# Mutating a nanobody against a SnoaL-like protein

A valine on a helix of the target, a bacterial SnoaL-like domain-containing protein, lay where the starting nanobody's framework met its CDR2 and CDR3 loops. The structures and binding effects described here, however plausible, were all predicted rather than measured.

Target sequence: MSTEQLMQRFAAALETDISILKELCSENCKLWHSNDNVWMEQRPALEAFMVAQQAGMIPKFDEVRTMATANGFLAQTSLTMPKIGKIHALQLMTVKDGRISSIEEYIGPEMDLAARLAEA

Starting nanobody: QVQLVESGGGLVQAGGSLRLSCAASERSFSIKAMGWFRQAPGKEREFVAAINLETGYADYADSVKGRFTISRDNNKNTISLQMNSLKPEDTAVYYCAAVTGDFFGFGFRPELHWGQGTQVTVSS

Backbone model:
Amino acid sequence: MSTEQLMQRFAAALETDISILKELCSENCKLWHSNDNVWMEQRPALEAFMVAQQAGMIPKFDEVRTMATANGFLAQTSLTMPKIGKIHALQLMTVKDGRISSIEEYIGPEMDLAARLAEA
Amino acid sequence: QVQLVESGGGLVQAGGSLRLSCAASERSFSIKAMGWFRQAPGKEREFVAAINLETGYADYADSVKGRFTISRDNNKNTISLQMNSLKPEDTAVYYCAAVTGDFFGFGFRPELHWGQGTQVTVSS
């Protein structure tokens, strides 16, 4: 599968059915999150996400954009979570042999940094 | 540790019905959603249904919509799957699953816990 096809299907997965990632990712795909700096197996995380999404716990994404990189592609995403508010995220996908082999996710909640620093 | 126990599986004729139940261990205050997956021999495990334990919102795989109904018990740590109009292709081991842990979308730290599975066999 070409990187362009992976990018299109990845965006569709986020918007409609996250289970599509089973087809796009290698069995050994690894997942990393910036909020805790922990690597884990992508497949168990995907299954947990599927249950949460189907139980209506995941809001729809406000925006999904993808961009090719030298080693795969990047997704720029955002959504609004209860209590937390708007979250902007980047997912950096490494592609190997036509499949996603790793996903690194950088998570940025919206905040007024100037206001936060003024109170510190 | 969350422990899940499925029950209600068995052998049934095509067109028949079965009701599966899944009880979670007591004192698990972090369970937010539960669901059912199934796995037929030689196939990957597939999603069947999920329910939000707080709100009762539920959704289903396309292959079972209109035939299967997931529900929660008022004690909140038990779910059921009513399976009607069963077909031979519904034959599988059915697994209960529960979502626990910190969950806030993109910081995907939920844990999925699995039961032992219960066999459902639909004969033609």

Numbering is sequential along each chain, not an antibody scheme, which makes that target valine Val51. Every mutation was in the binder, and each variant was built on the running best.

## p.Ile51Leu, p.Tyr57His, p.Phe106Ser and p.Leu112Phe

In CDR2, Ile51 grazed target Ala55, and Tyr57 rested on target Ala55 and Gly56. In CDR3, Phe106 contacted target Phe61, Leu79, Ala89 and Glu105, while Leu112 covered target Glu47, Ala48 and Val51.

The variant scored below the starting design. It could not be placed reliably on the target, so no contacts explained the result, although serine would offer little to the largely nonpolar patch that the phenylalanine had covered.

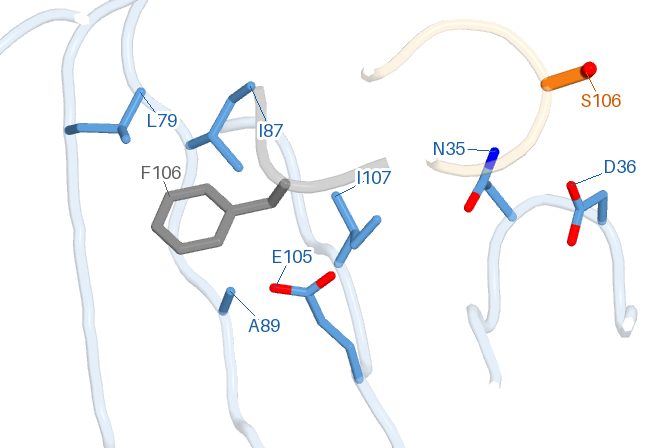
The p.Phe106Ser site on the earlier design's pose, with the old side chain gray, the new one orange and target residues including Leu79, Ala89 and Glu105 blue. Dashes in these pictures mark polar contacts in a single prediction; the text counts only contacts that most of the models share.

## p.Phe108Pro

Phe108 in CDR3 only brushed target His33. Replacing it with proline was predicted to boost binding, and the mutation was kept.

Proline made no lasting contact, but binder Phe104 gained target Phe49 and Leu79, while binder Arg45 lost its salt bridge to target Glu47. Because proline restricts the backbone, the benefit may have come from reshaping the loop.

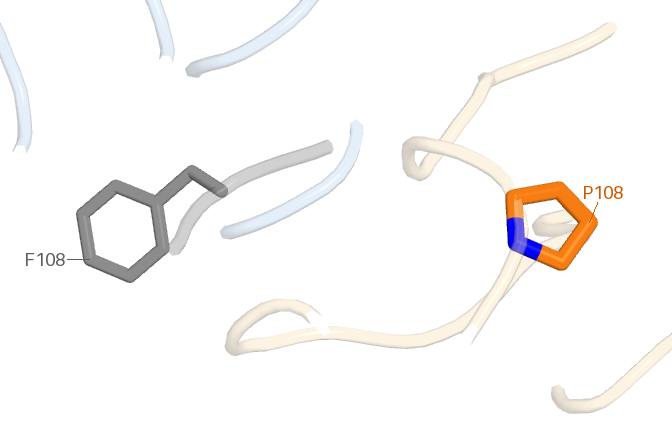
The p.Phe108Pro site, with the earlier binder laid onto the variant's pose and no target residue nearby.

## p.Phe29Asp, p.Phe103Val, p.Gly105Leu and p.Phe106Ile

Phe29 in CDR1 had no stable partner. In CDR3, Phe103 touched target Ala48, Phe49, Ala52 and Ile58, Gly105 grazed target Asn35, and Phe106 now lay against target Ile84 and Pro109.

Predicted affinity decreased. Val103 met target Ala52 and Met57, Leu105 skimmed target Phe49 and Leu79, and Ile106 touched target Gln91. Removing two interface rings probably sacrificed nonpolar packing, and binder Arg109 also lost hydrogen bonds.

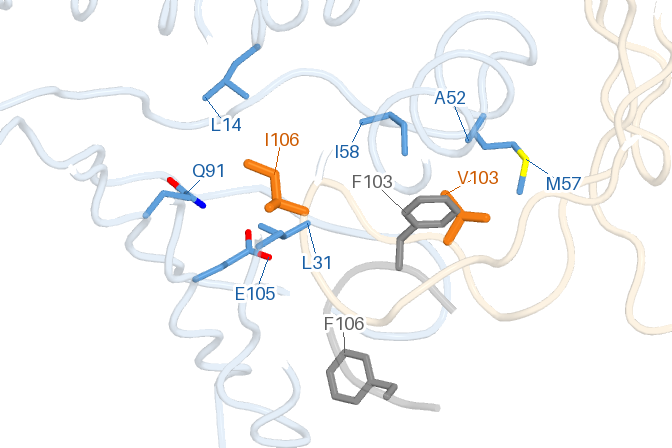
The p.Phe103Val and p.Phe106Ile sites with target residues including Ala52, Met57 and Gln91.

## p.Phe29Asp, p.Leu53Arg, p.Ala58Ser and p.Pro110Gln

Binder Phe29, CDR2 residues Leu53 and Ala58, and CDR3 residue Pro110 all lacked steady contacts. Making them more polar gave a better predicted binder, which became the running best.

Asp29 and Arg53 remained unengaged, Ser58 grazed target Gln54, and Gln110 brushed target Pro44, Ala45 and Ala48. The pose shifted, bringing framework Phe37 and Phe47 against target Glu47 and Val51, respectively, and restoring binder Arg45's salt bridge. This reseating may explain the gain, which could not be assigned to one mutation.

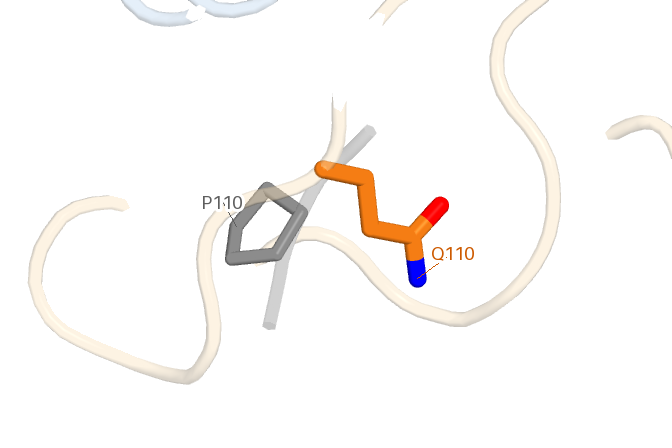
The p.Pro110Gln site, with no target residue close enough to draw.

## p.Phe103Val and p.Gln110Pro

Binder Phe103 lay on target Phe49 and Ala52, while Gln110, here returned to proline, lightly touched the same helix. The pair was expected to reduce affinity.

Val103 kept those partners and added target Ile58, and Pro110 grazed target Ala48. The pose moved again, separating binder Phe47 from target Val51 and binder Phe106 from target Phe61, which may have outweighed the new packing.

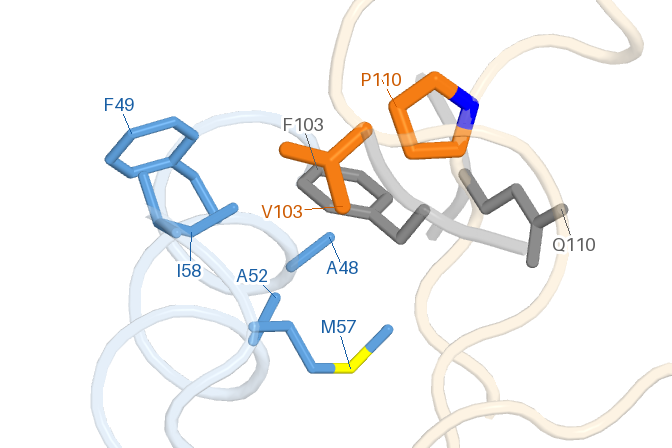
The p.Phe103Val and p.Gln110Pro sites with target residues including Ala48, Phe49, Ala52 and Ile58.

## p.Val99Leu and p.Phe103Val

Val99 in CDR3 touched only target Val51, and binder Phe103 still lay on target Phe49 and Ala52. Predicted affinity increased, and both mutations were carried forward.

Leu99 spanned target Ala48, Val51 and Ala52, while Val103 moved to target Met57. Small alanines leave room on a helix face, and the longer leucine plausibly filled it, though neither mutation was tested alone.

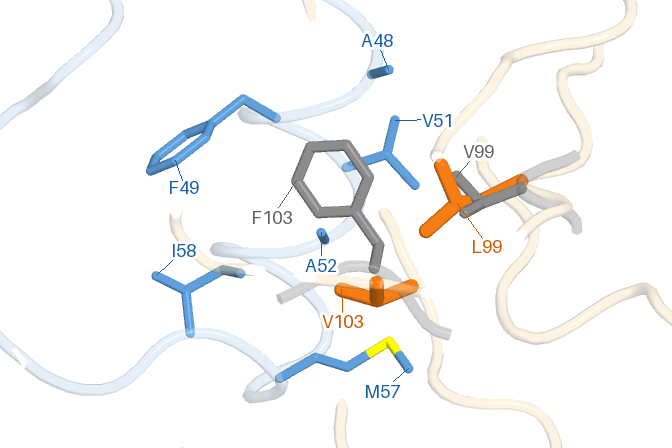
The p.Val99Leu and p.Phe103Val sites with target residues including Ala48, Val51, Ala52 and Met57.

## p.Asp59Leu, p.Gly105Tyr, p.Gly107Leu and p.Pro108Tyr

Asp59 in CDR2 packed against target Gln54 and shared a backbone hydrogen bond with it. Both CDR3 glycines made only glancing contacts, and Pro108 rested on target His33 and Asp36.

The variant scored below the running best. Leu59 preserved the backbone bond, Tyr105 hydrogen-bonded to target Thr77 and Gln91, Leu107 reached target Leu21 and Leu31, and Tyr108 bonded to target Asn35. However, binder Leu99 lost target Ala48 and Val51, suggesting that the bulkier loop gained its contacts at the expense of helix packing.

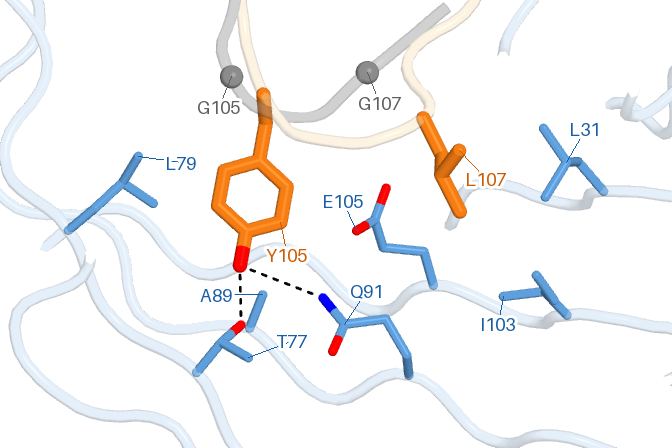
The p.Gly105Tyr and p.Gly107Leu sites with target residues including Leu31, Thr77, Leu79 and Gln91.

## p.Tyr57Lys and p.Asp59Thr

Binder Tyr57 covered target Ala55 and Gly56 at the helix end, and Asp59 held target Gln54. Changing both was predicted to diminish binding.

Thr59 still hydrogen-bonded to target Gln54, but Lys57 scarcely reached the tyrosine's partners, and binder Ala50 lost target Val51. A flexible, charged lysine probably covered these small residues less well than a flat ring.

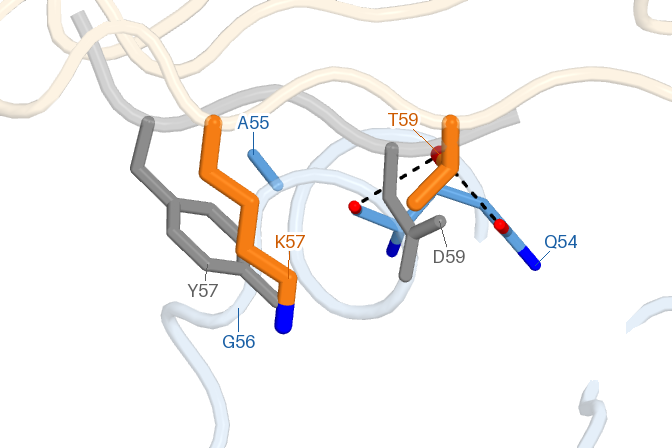
The p.Tyr57Lys and p.Asp59Thr sites with target Gln54, Ala55 and Gly56.

## p.Lys32Phe, p.Asp59Gln, p.Phe104Trp and p.Leu112Ile

Lys32 in CDR1 touched target Met57, Asp59 held target Gln54, Phe104 met target Ile84, and Leu112 covered target Glu47, Ala48 and Val51. The variant was a far poorer predicted binder.

Phe32 retained target Met57, and Trp104 moved to target Leu79, Met81 and Ile87. Gln59 lacked the backbone bond, and Ile112, which branches nearer the backbone than leucine, missed target Val51. Either loss, or the larger ring, could have contributed.

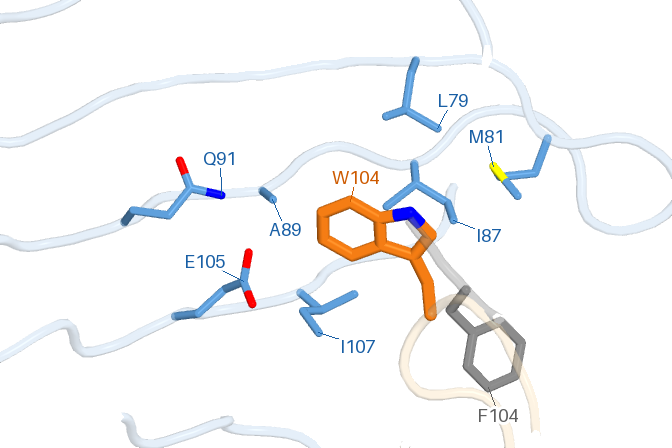
The p.Phe104Trp site with target residues including Leu79, Met81 and Ile87.

## p.Tyr57Phe and p.Gln110Leu

Binder Tyr57 lay over target Ala55 and Gly56, and Gln110 skimmed target Ala48, Phe49 and Ala52. Predicted affinity was essentially unchanged, and neither mutation was kept.

Phe57 held the same partners, suggesting that the ring mattered more than its hydroxyl. Leu110 settled against target Ala48 without an evident net benefit.

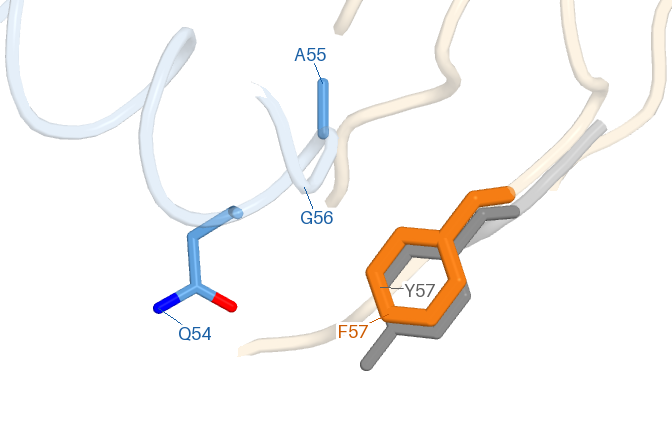
The p.Tyr57Phe site with target Gln54, Ala55 and Gly56.

## p.Ser28Thr

Ser28 in CDR1 had no persistent target contact. The threonine variant scored about level with the running best and was not retained. Thr28 was equally unengaged, so its extra methyl group presumably had nothing to pack against.

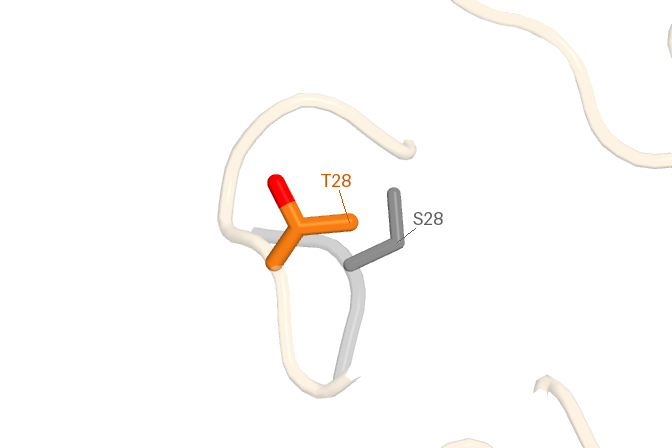
The p.Ser28Thr site, with no target residue within drawing range.

## p.Lys32Arg, p.Ser58Ala, p.Leu99Pro and p.Gly107Thr

Binder Lys32 touched target Met57, and Leu99 spanned target Ala48, Val51 and Ala52. Ser58 grazed target Gln54, as Gly107 did target His33 and Ile107. Together, the mutations were expected to reduce affinity.

Arg32, Ala58 and Thr107 changed little locally, but Pro99 kept only target Val51, and binder Asn52 lost its hydrogen bond to target Ala55. Proline's short reach and constrained backbone were plausible causes.

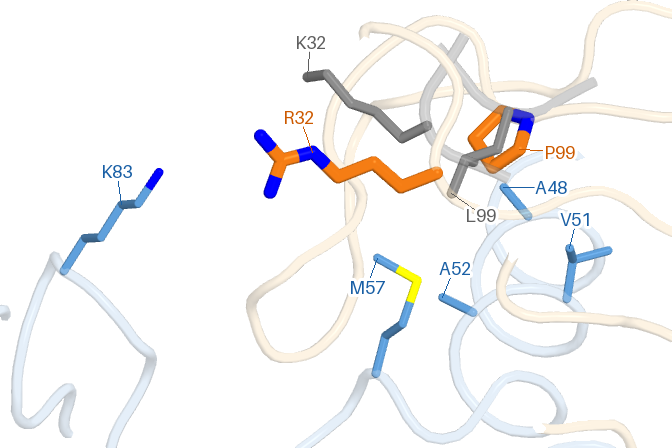
The p.Leu99Pro and p.Lys32Arg sites with target residues including Ala48, Val51, Ala52 and Met57.

## p.Ser58Gly, p.Leu99Phe, p.Gly107Glu and p.Pro108Gly

Binder Ser58 and Gly107 made only light contacts, whereas Leu99 sat on the target helix and Pro108 on target His33 and Asp36. The variant was a comparable predicted binder, and the running best stood.

In a shifted pose, Phe99 covered target Ala48, Ala52 and Met57, Gly58 still grazed target Gln54, and Glu107 and Gly108 had no stable partners. Another large nonpolar residue thus seemed acceptable at binder position 99, at least in this combination.

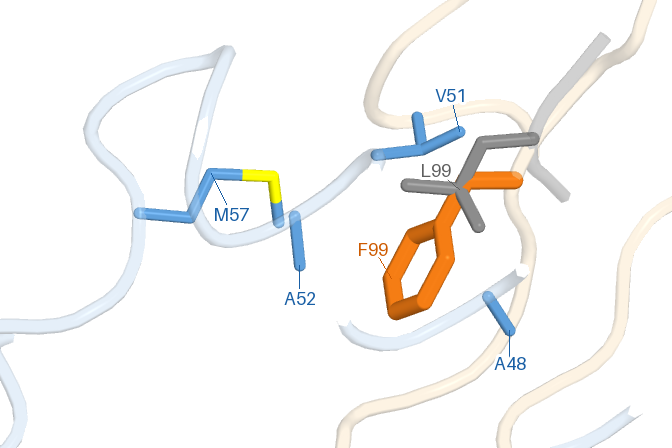
The p.Leu99Phe site with target Ala48, Val51, Ala52 and Met57.

## p.Leu112Tyr

Binder Leu112 nestled against target Glu47, Ala48 and Val51. With tyrosine in its place, predicted affinity decreased sharply.

Tyr112 lay toward target Pro44 and Ala45, keeping Ala48 but leaving Glu47 and Val51. Binder Val103, Phe104 and Phe106 also lost contacts. The longer, more polar side chain apparently could not fit leucine's seat, and the disturbance seemed to spread along CDR3.

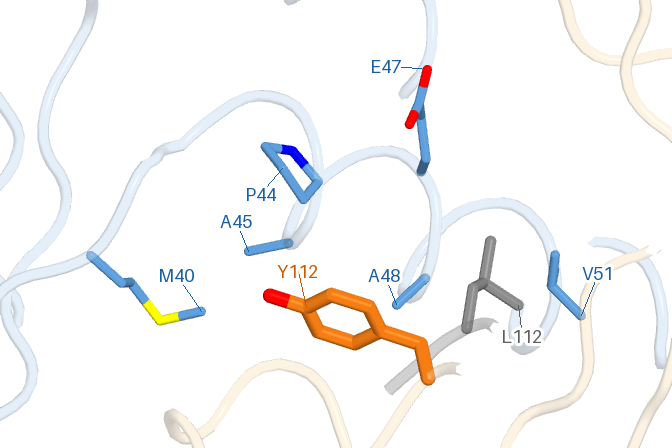
The p.Leu112Tyr site with target residues including Pro44, Ala45, Glu47, Ala48 and Val51.

## p.Asp59Val and p.Leu112Asn

Binder Asp59 was hydrogen-bonded to target Gln54, and Leu112 sat beside target Val51. This variant scored far below the running best.

Val59 still touched target Gln54 but lost the bond. Asn112 touched target Ala48 and bonded to the backbone of Glu47, yet missed Val51, and binder Ala50 lost its helix contacts. A polar bond probably could not replace leucine's nonpolar packing, although either mutation may have contributed.

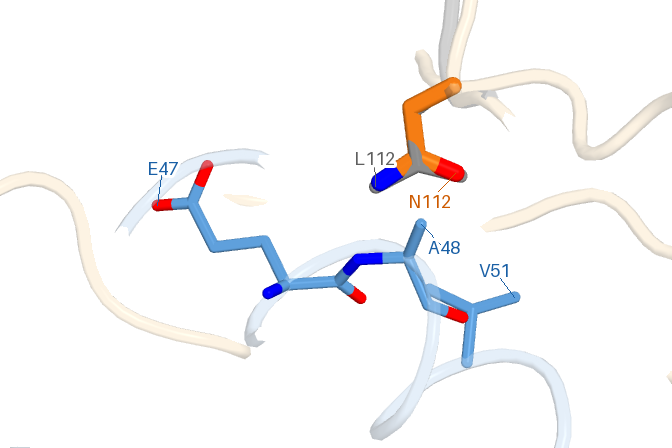
The p.Leu112Asn site with target Glu47, Ala48 and Val51.

## p.Gly105Lys and p.Pro108Gly

Binder Gly105 skimmed target Phe49, Ile58, Leu79 and Met81, while Pro108 met target His33 and Asp36. Predicted binding hardly changed, and the pair was not adopted.

Lys105 found no steady partner, and Gly108 merely brushed target Asn35. Proline therefore seemed dispensable here, so its earlier benefit may partly have reflected the removal of phenylalanine.

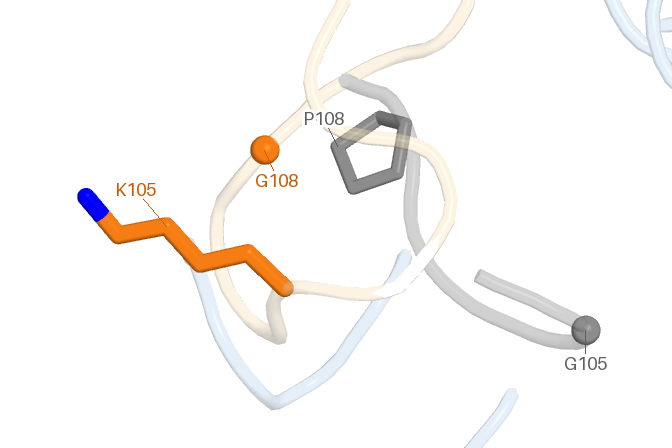
The p.Gly105Lys and p.Pro108Gly sites, with the earlier binder laid onto the variant's pose and no target residue nearby.

## The overall best design

The overall best carried p.Phe29Asp, p.Leu53Arg, p.Ala58Ser, p.Val99Leu, p.Phe103Val, p.Phe108Pro and p.Pro110Gln. It was a far better predicted binder than the start, with a confidently modelled interface.

Final sequence: QVQLVESGGGLVQAGGSLRLSCAASERSDSIKAMGWFRQAPGKEREFVAAINRETGYSDYADSVKGRFTISRDNNKNTISLQMNSLKPEDTAVYYCAALTGDVFGFGPRQELHWGQGTQVTVSS

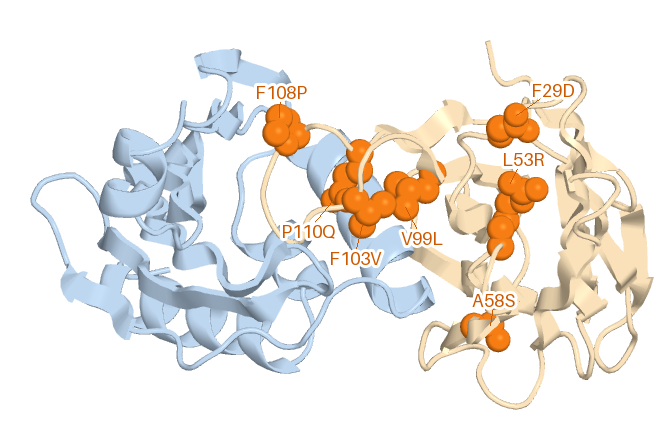
The whole final complex, with the target pale blue, the binder pale orange and side chains that differ from the start as orange spheres.

## What this target wants from a binder

The predictions favored nonpolar cover for the target helix around Ala48, Val51 and Ala52. Leucine at binder position 112 had the clearest support, since every variant replacing it scored lower, including one with tyrosine as its only change. Position 99 appeared to suit leucine or phenylalanine. Framework Phe37 and Phe47 completed the cover, while binder Glu44 and Arg45 formed salt bridges with target Arg43 and Glu47, though these framework positions were never varied.

Evidence from combined mutations also favored a tyrosine or phenylalanine at binder position 57, Asp59 with its backbone bond to target Gln54, and Phe106 against the target's strand residues Leu79, Ile87 and Ala89. The predictions argued against proline at binder position 99, lysine at 57, and simultaneous bulk at 105, 107 and 108, where new contacts came with poorer coverage of target Val51.